The target is a nucleotidyltransferase family protein from a Lentisphaerota bacterium, possibly a single domain of it.

Target sequence: MKDKQQILSLFESNGGLLRRLGVMRIGLFGSVARGDATRDSDVDVLVEFTRAGHTFDNFNRLCDFLEANIGMNYDLITPQSLKPRVRQKVANEVQYAAFAG

Starting antibody Fv, with VH and VL each numbered sequentially: VH: QVQLVESGGGVVQPGGSLRLSCAASGFTFSKYFMHWVRQVPGKGLEWVAIIMRPHVLKYYADSVQGRFTISRDNSKKTLFLRMNSLRAEDTAVYYCAKNDRDATAGAYWGQGTLVTVSS VL: DIQMTQSPSTLSASVGDRVTITCRASQGISKYLAWYQQKPGKAPKLLIYKASILQSGVPSRFSGSGSGTEFTLTITSLQPEDFATYYCQQYYFYFTFGQGTKVEIK

Predicted starting complex, target first:
């Protein structure tokens, strides 16, 4: 699954699970978000956890979710892991899922 | 059976560089966090670095930050540690380790490879 | 940086004894603590994770308890193969090992 809208809809449909994993926001960037992804492109996922939810355990469970639903070709990154210049580039292209309240 | 085999250790002068490898088998490599942990002979354990699944996020101990780089090649089921600007205090046995269900230092360990930094 | 302090540093015991090792964290780590066993010349072996969950294949005479800042590893009937060095390790924020507890034959 490498279609931007399908992946964003997946996140939106699973908002309850994602909140239980401590996810505050989740979005796509890179070639999938720009619309120039190829068959070999990774799905670049940006996740922001709540302070209490930012654990290695929750990161691992989110990886399980992504693998089960979009396959093995993904990268999962947090804003805190990015250098300022890269963070700004990602911020300019990221497309966040809209969690239902 | 899970197997982890470290290699690349040896004797190097201060300021030198080495690259350690860890060959993994018996599990789906890309699904697990991988660690490097070191131990000065006769002393305690010191965590060095973790690389998250599938391969992008990395964290380092303060003592090695900026000098060491952890990486992985999931297609070759291999973990790496590139060590630059080596110091005498980096002398240790280096273990590679695989987590199981969370990010402990490791549920499974290799037998280690010795790095000696001496002039 | 979260410091882990084990006590005692060395413990003398006989086969059949009940052995207790404690580990204290410099700040709260919830239940994100592991216990390892290491014999001379060997790699460490994971015994317990999340403070109290036994790793697969670890004998039931090993148990762990605690949360927050104070944690305990207990061996209820020490066996000859249990003479080793034991390490706690927090994985709440980065990773820190305690200094180790050597369990020796009395």
């Amino acid at each position: 699954m490498k279609d931007k809208q399908q992946i964003l809809s997946l996140f939106e449909s699973n908002g309850g699970l994602l909140r239980r994993l401590g996810v505050m926001r989740i979005g796509l960037f890179g070639s999938v978000a720009r619309g120039d992804a190829t068959r070999d492109s990774d799905v670049d996922v940006l996740v922001e956890f709540t302070r209490a939810g930012h654990t290695f355990d929750n990161f691992n469970r989110l990886c399980d979710f992504l693998e089960a639903n979009i396959g093995m070709n993904y990268d999962l990154i947090t804003p805190q892991s990015l250098k300022p210049r890269v963070r700004q580039k990602v911020a300019n292209e990221v497309q966040y899922a809209a969690f239902a309240g | 059976q899970v197997q982890l085999v470290e290699s690349g250790g040896g004797v190097v002068q201060p300021g030198g560089s080495l690259r350690l490898s860890c060959a993994a088998s018996g599990f789906t490599f890309s699904k697990y966090f991988m660690h490097w942990v070191r131990q000065v002979p006769g002393k305690g354990l010191e965590w060095v670095a973790i690389i998250m699944r599938p391969h992008v996020l990395k964290y380092y101990a303060d003592s090695v930050q900026g000098r060491f780089t952890i990486s992985r090649d999931n297609s070759k089921k291999t973990l790496f540690l590139r060590m630059n600007s080596l110091r005498a205090e980096d002398t240790a046995v280096y273990y590679c380790a695989k987590n199981d269900r969370d990010a402990t230092a490791g549920a499974y360990w290799g037998q280690g490879t010795l790095v000696t930094v001496s002039s | 940086d979260i410091q882990m302090t084990q006590s005692p540093s060395t413990l003398s015991a006989s086969v059949g004894d009940r052995v207790t090792i404690t580990c204290r964290a410099s700040q709260g780590i919830s239940k994100y603590l592991a216990w390892y066993q290491q014999k001379p010349g060997k790699a460490p072996k994971l015994l317990i994770y999340k403070a109290s969950i036994l790793q697969s294949g670890v004998p039931s005479r090993f148990s762990g308890s605690g949360s927050g800042t104070e944690f305990t590893l207990t061996i209820t009937s020490l066996q000859p193969e249990d003479f080793a060095t034991y390490y706690c390790q927090q994985y709440y924020f980065y990773f820190t090992f305690g200094q180790g507890t050597k369990v020796e034959i009395k």

All structures and effects described here come from computation, and none has been measured by experiment.

Round 1 changes H to R at VH position 55 and V to S at VH position 56, and predicted binding is stronger. VH H55 hydrogen-bonds to target D75, whereas R55 forms a salt bridge with target D42. At VH 56, a nonpolar valine lying against D75 gives way to a serine that hydrogen-bonds to it through both side chain and backbone. A positive charge and a hydroxyl plausibly suit this acidic patch, though their contributions cannot be separated. This design becomes the incumbent.

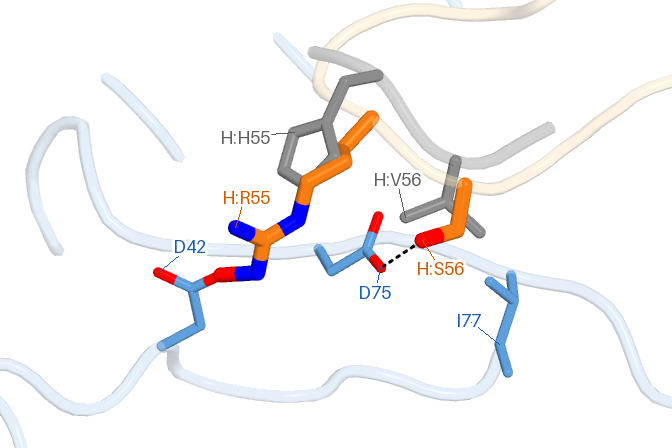
VH H to R at 55 and V to S at 56, with old side chains gray, new ones orange, and target D42, D75 and I77 blue. Dashes in these pictures mark polar contacts in a single prediction; the text follows the consensus of the predictions, so the two can differ.

Round 2 changes M to L at VH position 52 and A to S at VH position 103. Predicted affinity increases. Leucine keeps methionine's contacts with target F56 and F59, and its less flexible side chain may settle against these rings more readily. VH S103 grazes target D57 and N60, where alanine had no stable contact. Nearby, VH L57 gains target L76 and T78, and VH T104 gains N60. Either change could be responsible, and both are carried into the new incumbent.

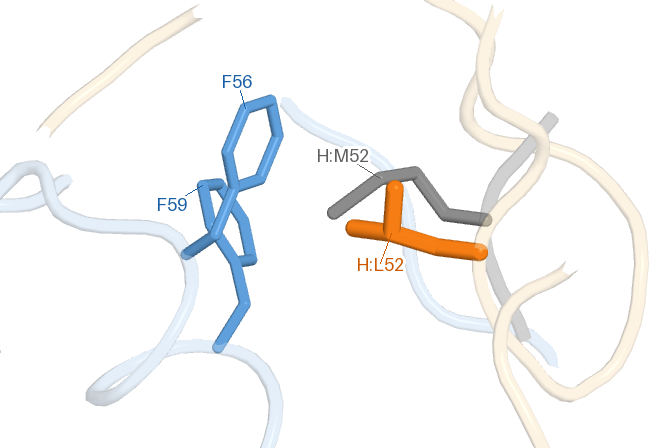
VH M to L at 52, with target F56 and F59.

Round 3, with K to T at VL position 50 and F to P at VL position 93, is predicted to be strongly deleterious. Threonine removes a positive charge near target R61, which should relieve repulsion. However, VL F93 lies against target H54, T55 and F56, and proline only brushes them. Losing that aromatic surface is the likelier cost, and the incumbent stays.

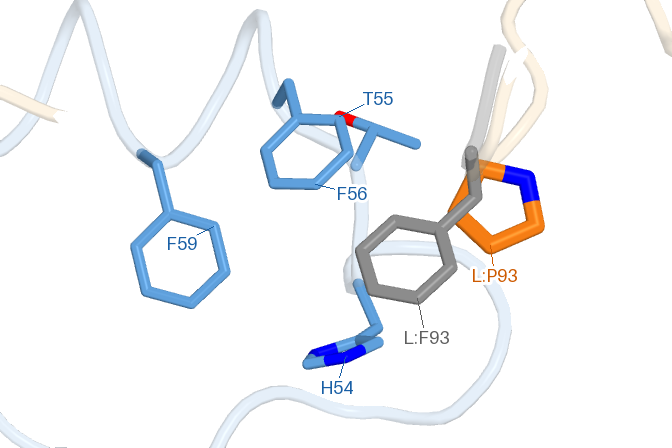
VL F to P at 93, with target H54, T55, F56 and F59.

Round 4 changes F to L at VH position 33 and Y to R at VL position 91, and comes out far behind in the prediction. VH F33 rests on target F59 and N60, while leucine meets F56 instead, and VH R53 loses a hydrogen bond to N60. VL 91 makes only marginal contact either way, but arginine brings a charge close to target F56, which may add to the damage.

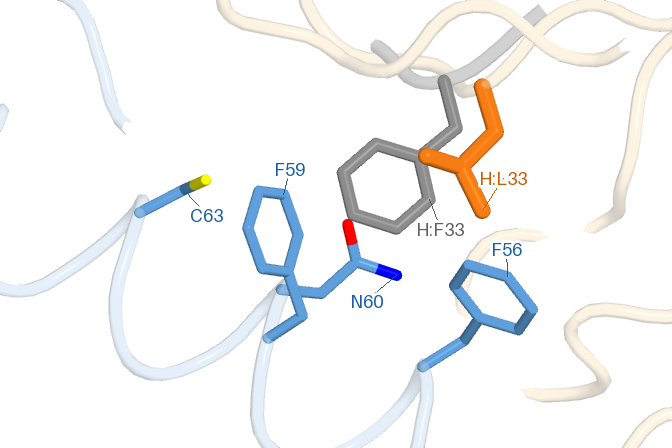
VH F to L at 33, with target F56, F59, N60 and C63.

In round 5, S to R at VH position 56 and N to F at VH position 99 make predicted binding much weaker. Arginine trades serine's hydrogen bonds to target D75 for salt bridges with D44 and D75. Phenylalanine loses the light touch of VH N99 on target N60, and VH contacts with target M72 and T78 also disappear. New salt bridges evidently do not guarantee a gain, perhaps because the larger side chains disturb the surrounding fit.

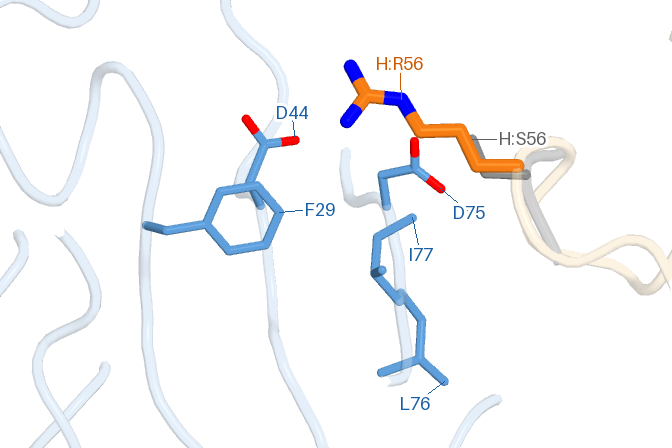
VH S to R at 56, with target D44, D75 and I77.

Round 6 changes S to T at VH position 56 and Y to D at VL position 94, and is predicted to be neutral. Threonine keeps a hydroxyl bonded to target D75 and adds contact with I77, although the backbone hydrogen bond goes. VL 94 only skims target F56 as either residue. A small hydroxyl side chain seems adequate at VH 56, and the incumbent is retained.

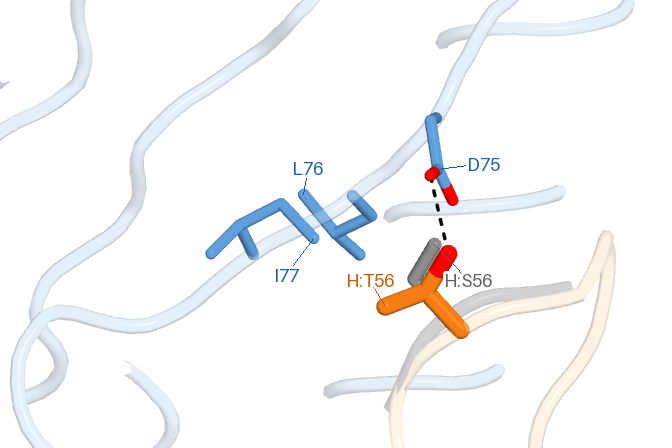
VH S to T at 56, with target D75, L76 and I77.

Round 7 changes L to H at VH position 52 and Y to H at VL position 92. Predicted affinity decreases sharply. VH H52 still reaches target F56 and F59, but a polar ring is probably a poorer partner for them than leucine. VL H92 loosens the contact that tyrosine makes with target T55, and VH L57 loses target L76 and T78.

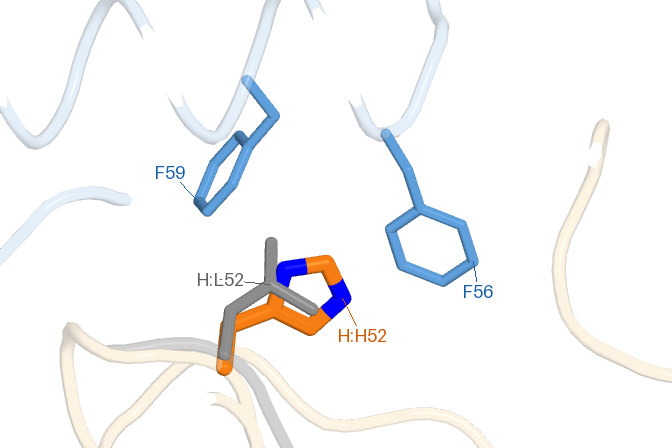
VH L to H at 52, with target F56 and F59.

Round 8 pairs L to S at VH position 52 with Y to A at VL position 32, and falls far behind in the prediction. The variant cannot be placed reliably on the target, so its contacts are unknown. In the incumbent, VH L52 covers target F56 and F59, and VL Y32 lies against target D57. Shrinking both presumably removes too much contact surface.

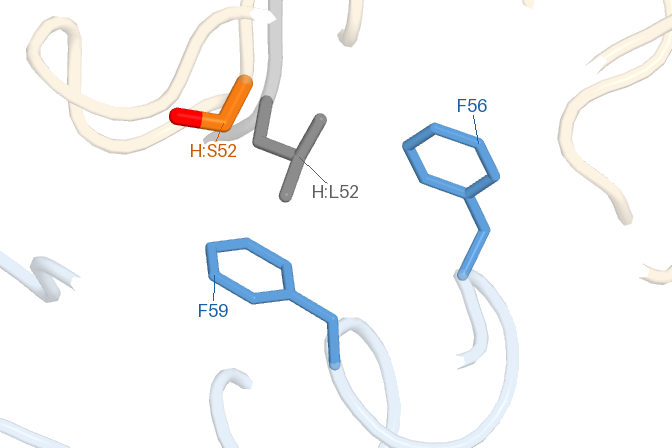
VH L to S at 52, with target F56 and F59.

Round 9, with F to S at VL position 93 and Y to W at VL position 94, is predicted to be highly deleterious. Again no dependable binding arrangement emerges. Serine gives up the ring that meets target H54, T55 and F56, while tryptophan adds bulk at a position that hardly reaches F56. Together with round 3, this suggests that VL F93 matters, though neither round changes it alone.

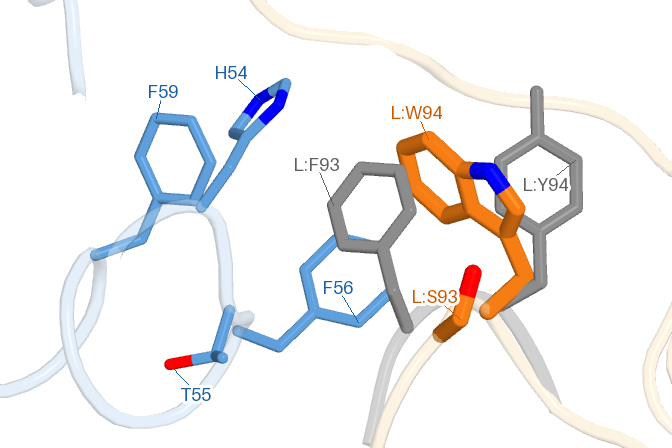
VL F to S at 93 and Y to W at 94, overlaid on the earlier design's pose, with target H54, T55, F56 and F59.

In round 10, P to V at VH position 54 and R to H at VH position 55 greatly decrease predicted affinity. Valine contacts target L76 in place of proline's Y74 and D75. Histidine returns to its hydrogen bond with D75, giving up the salt bridge to target D42. This fits a useful role for VH R55, although valine may also reshape the loop.

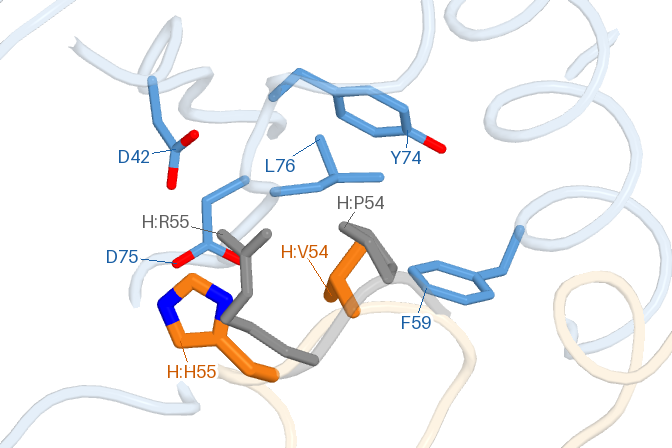
VH P to V at 54 and R to H at 55, with target D42, Y74, D75 and L76.

Round 11 changes R to H at VH position 53 and K to R at VL position 50. Predicted binding is much weaker, and the modelled placement is uncertain. In the incumbent, VH R53 hydrogen-bonds to the side chain and backbone of target N60, lies along C63, and forms salt bridges with D64 and E67. A shorter, mostly uncharged histidine is unlikely to reproduce this network. Arginine at VL 50 keeps the positive charge that sits near target R61 in the incumbent.

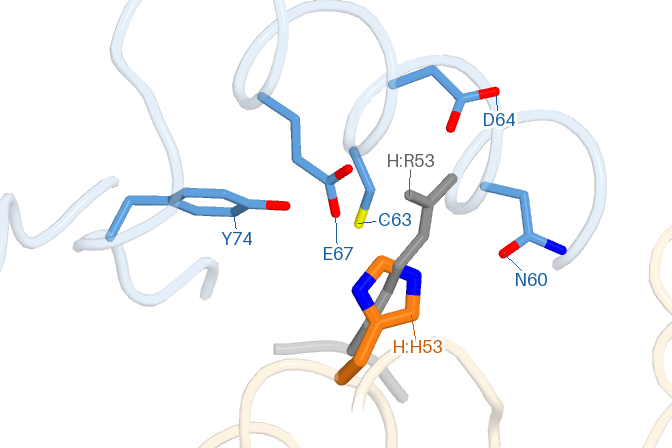
VH R to H at 53, with target N60, C63, D64 and E67.

Round 12 changes R to K at VH position 53 and S to Y at VH position 56, and comes out far behind in the prediction. There is no trustworthy model of the complex to explain it. Lysine keeps the charge but lacks arginine's broad hydrogen-bonding group, and tyrosine may be too large for serine's place beside target D75.

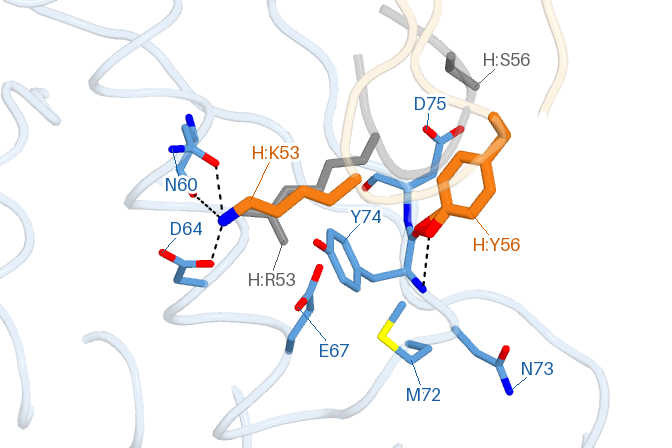
VH R to K at 53 and S to Y at 56, with target N60, D64, E67 and D75.

Round 13 combines R to K at VH position 53 with L to N at VH position 57, and predicted affinity decreases. Lysine holds target N60, C63 and D64 but loses E67 and the bond to the N60 backbone. Asparagine stays against target F59 and I77, loses L76, and hydrogen-bonds to T78 and S81. Those new bonds apparently do not repay the thinner network and lost hydrophobic surface. The milder drop than in round 12 hints that VH Y56 carried a cost of its own.

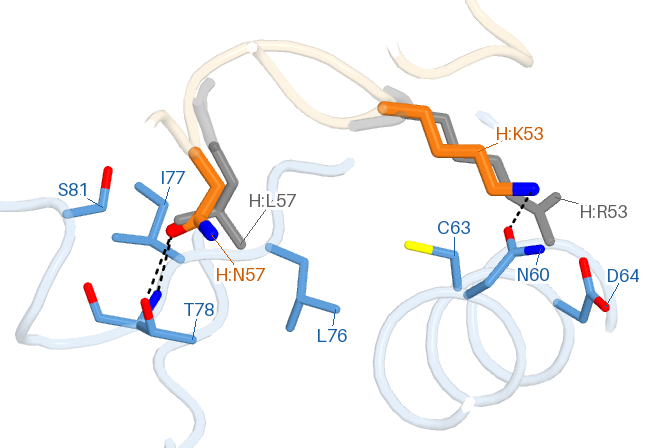
VH R to K at 53 and L to N at 57, with target N60, D64, L76, T78 and S81.

Round 14, with Y to V at VH position 59 and S to Q at VH position 103, is predicted to be deleterious. Valine no longer reaches target F56 as tyrosine does. Glutamine remains at the fringe near target D57, and neighbouring VH T104 loses N60. Reduced aromatic cover of F56 is a plausible cause.

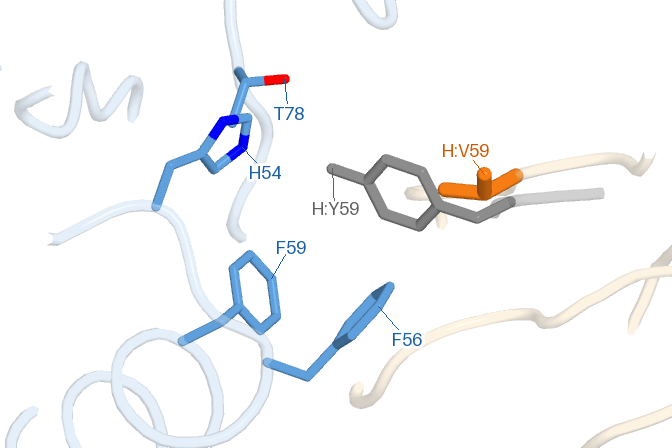
VH Y to V at 59, with target H54, F56, F59 and T78.

Round 15 changes F to S at VH position 33 and Y to V at VL position 32, and predicted binding is weaker. Serine loses target F59 and only grazes N60, while valine loses target D57. As in round 4, VH R53 drops a hydrogen bond to N60, suggesting that the VH F33 ring helps support that interaction.

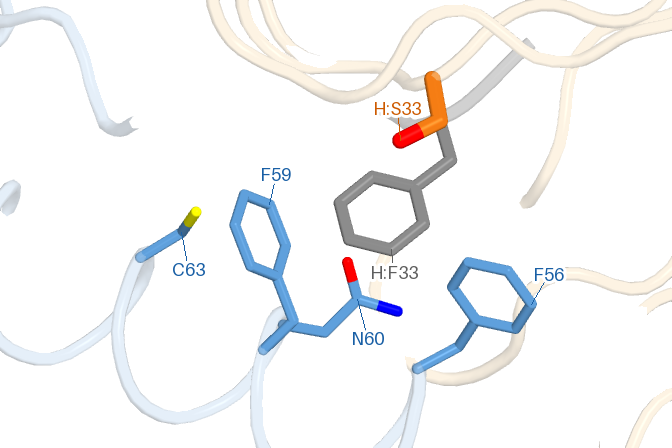
VH F to S at 33, with target F56, F59, N60 and C63.

Round 16 changes K to R at VH position 31 and P to G at VH position 54. Predicted affinity is essentially unchanged. Arginine swaps lysine's contact with target M72 for a salt bridge to E67, while glycine loses proline's contacts with target Y74 and D75. Gain and loss may cancel, or both may be minor. Proline thus appears replaceable in this setting, but the incumbent stays.

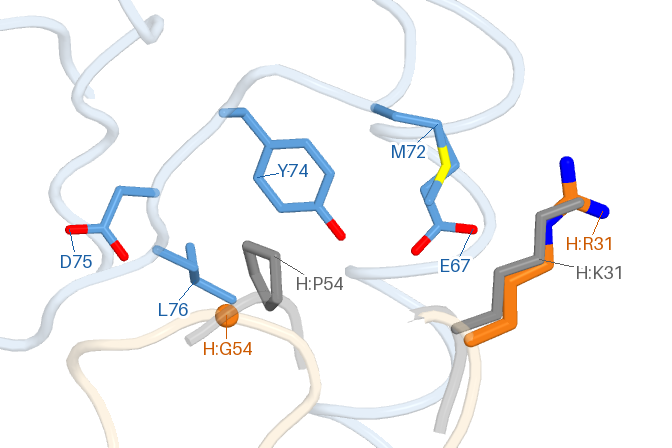
VH K to R at 31 and P to G at 54, with target E67, M72, Y74 and D75.

In round 17, R to Q at VH position 101 and Y to K at VL position 32 make predicted binding far weaker. No reliable pose is found, so the cause is unclear. VH R101 has only a faint contact with target N60 in the incumbent. Lysine could in principle pair with target D57, but it removes the VL Y32 ring and adds positive charge to a region already facing target R61.

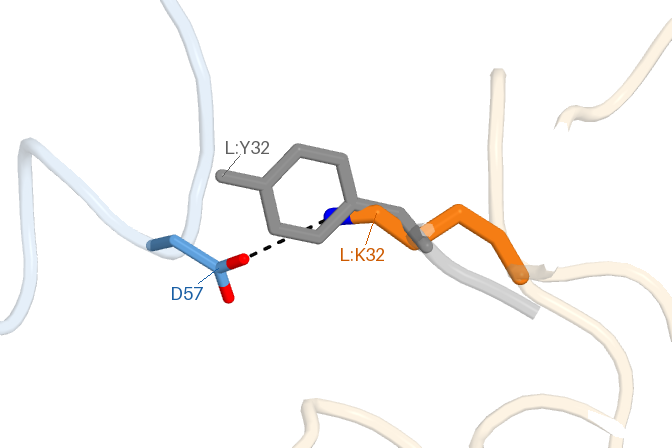
VL Y to K at 32, with target D57.

The best design overall is the incumbent from round 2, carrying M to L at 52, H to R at 55, V to S at 56 and A to S at 103, all in VH. Its predicted binding is much stronger than that of the starting Fv, and confidence in its modelled interface is moderate.

Final sequence: VH: QVQLVESGGGVVQPGGSLRLSCAASGFTFSKYFMHWVRQVPGKGLEWVAIILRPRSLKYYADSVQGRFTISRDNSKKTLFLRMNSLRAEDTAVYYCAKNDRDSTAGAYWGQGTLVTVSS VL: DIQMTQSPSTLSASVGDRVTITCRASQGISKYLAWYQQKPGKAPKLLIYKASILQSGVPSRFSGSGSGTEFTLTITSLQPEDFATYYCQQYYFYFTFGQGTKVEIK

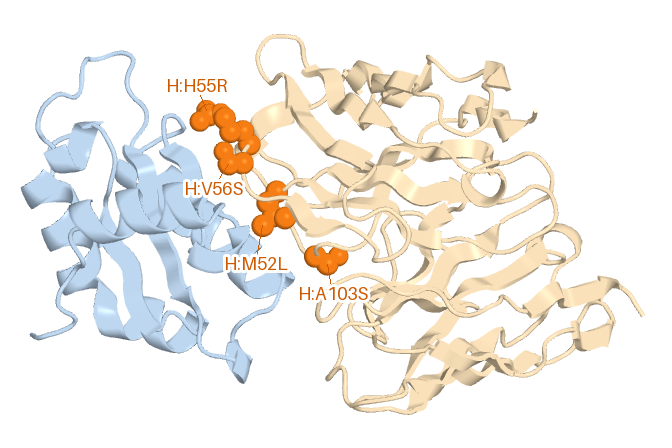
The whole final complex, with the target pale blue, the binder pale orange, and side chains that differ from the start as orange spheres.

The predictions favor a binder that surrounds target F56 and F59 with hydrophobic and aromatic side chains: L at VH 52 and 57, F at VH 33, Y at VH 59, and F at VL 93 and 95. Around this core, they favor arginine at VH 53 for target N60, D64 and E67, arginine at VH 55 for target D42, and a small hydroxyl residue, S or T, at VH 56 for target D75. Target D57 is met by hydrogen bonds from VH T104 and by the ring of VL Y32. VH 31, VH 54 and VL 94 appear to allow some variation.

The predictions disfavor small or polar replacements in the hydrophobic core, bulky residues at VH 56, and substitutes for VH R53, even lysine. Added salt bridges or hydrogen bonds do not appear to make up for a disturbed fit. Because the changes were all made in pairs, these preferences for individual positions remain inferences.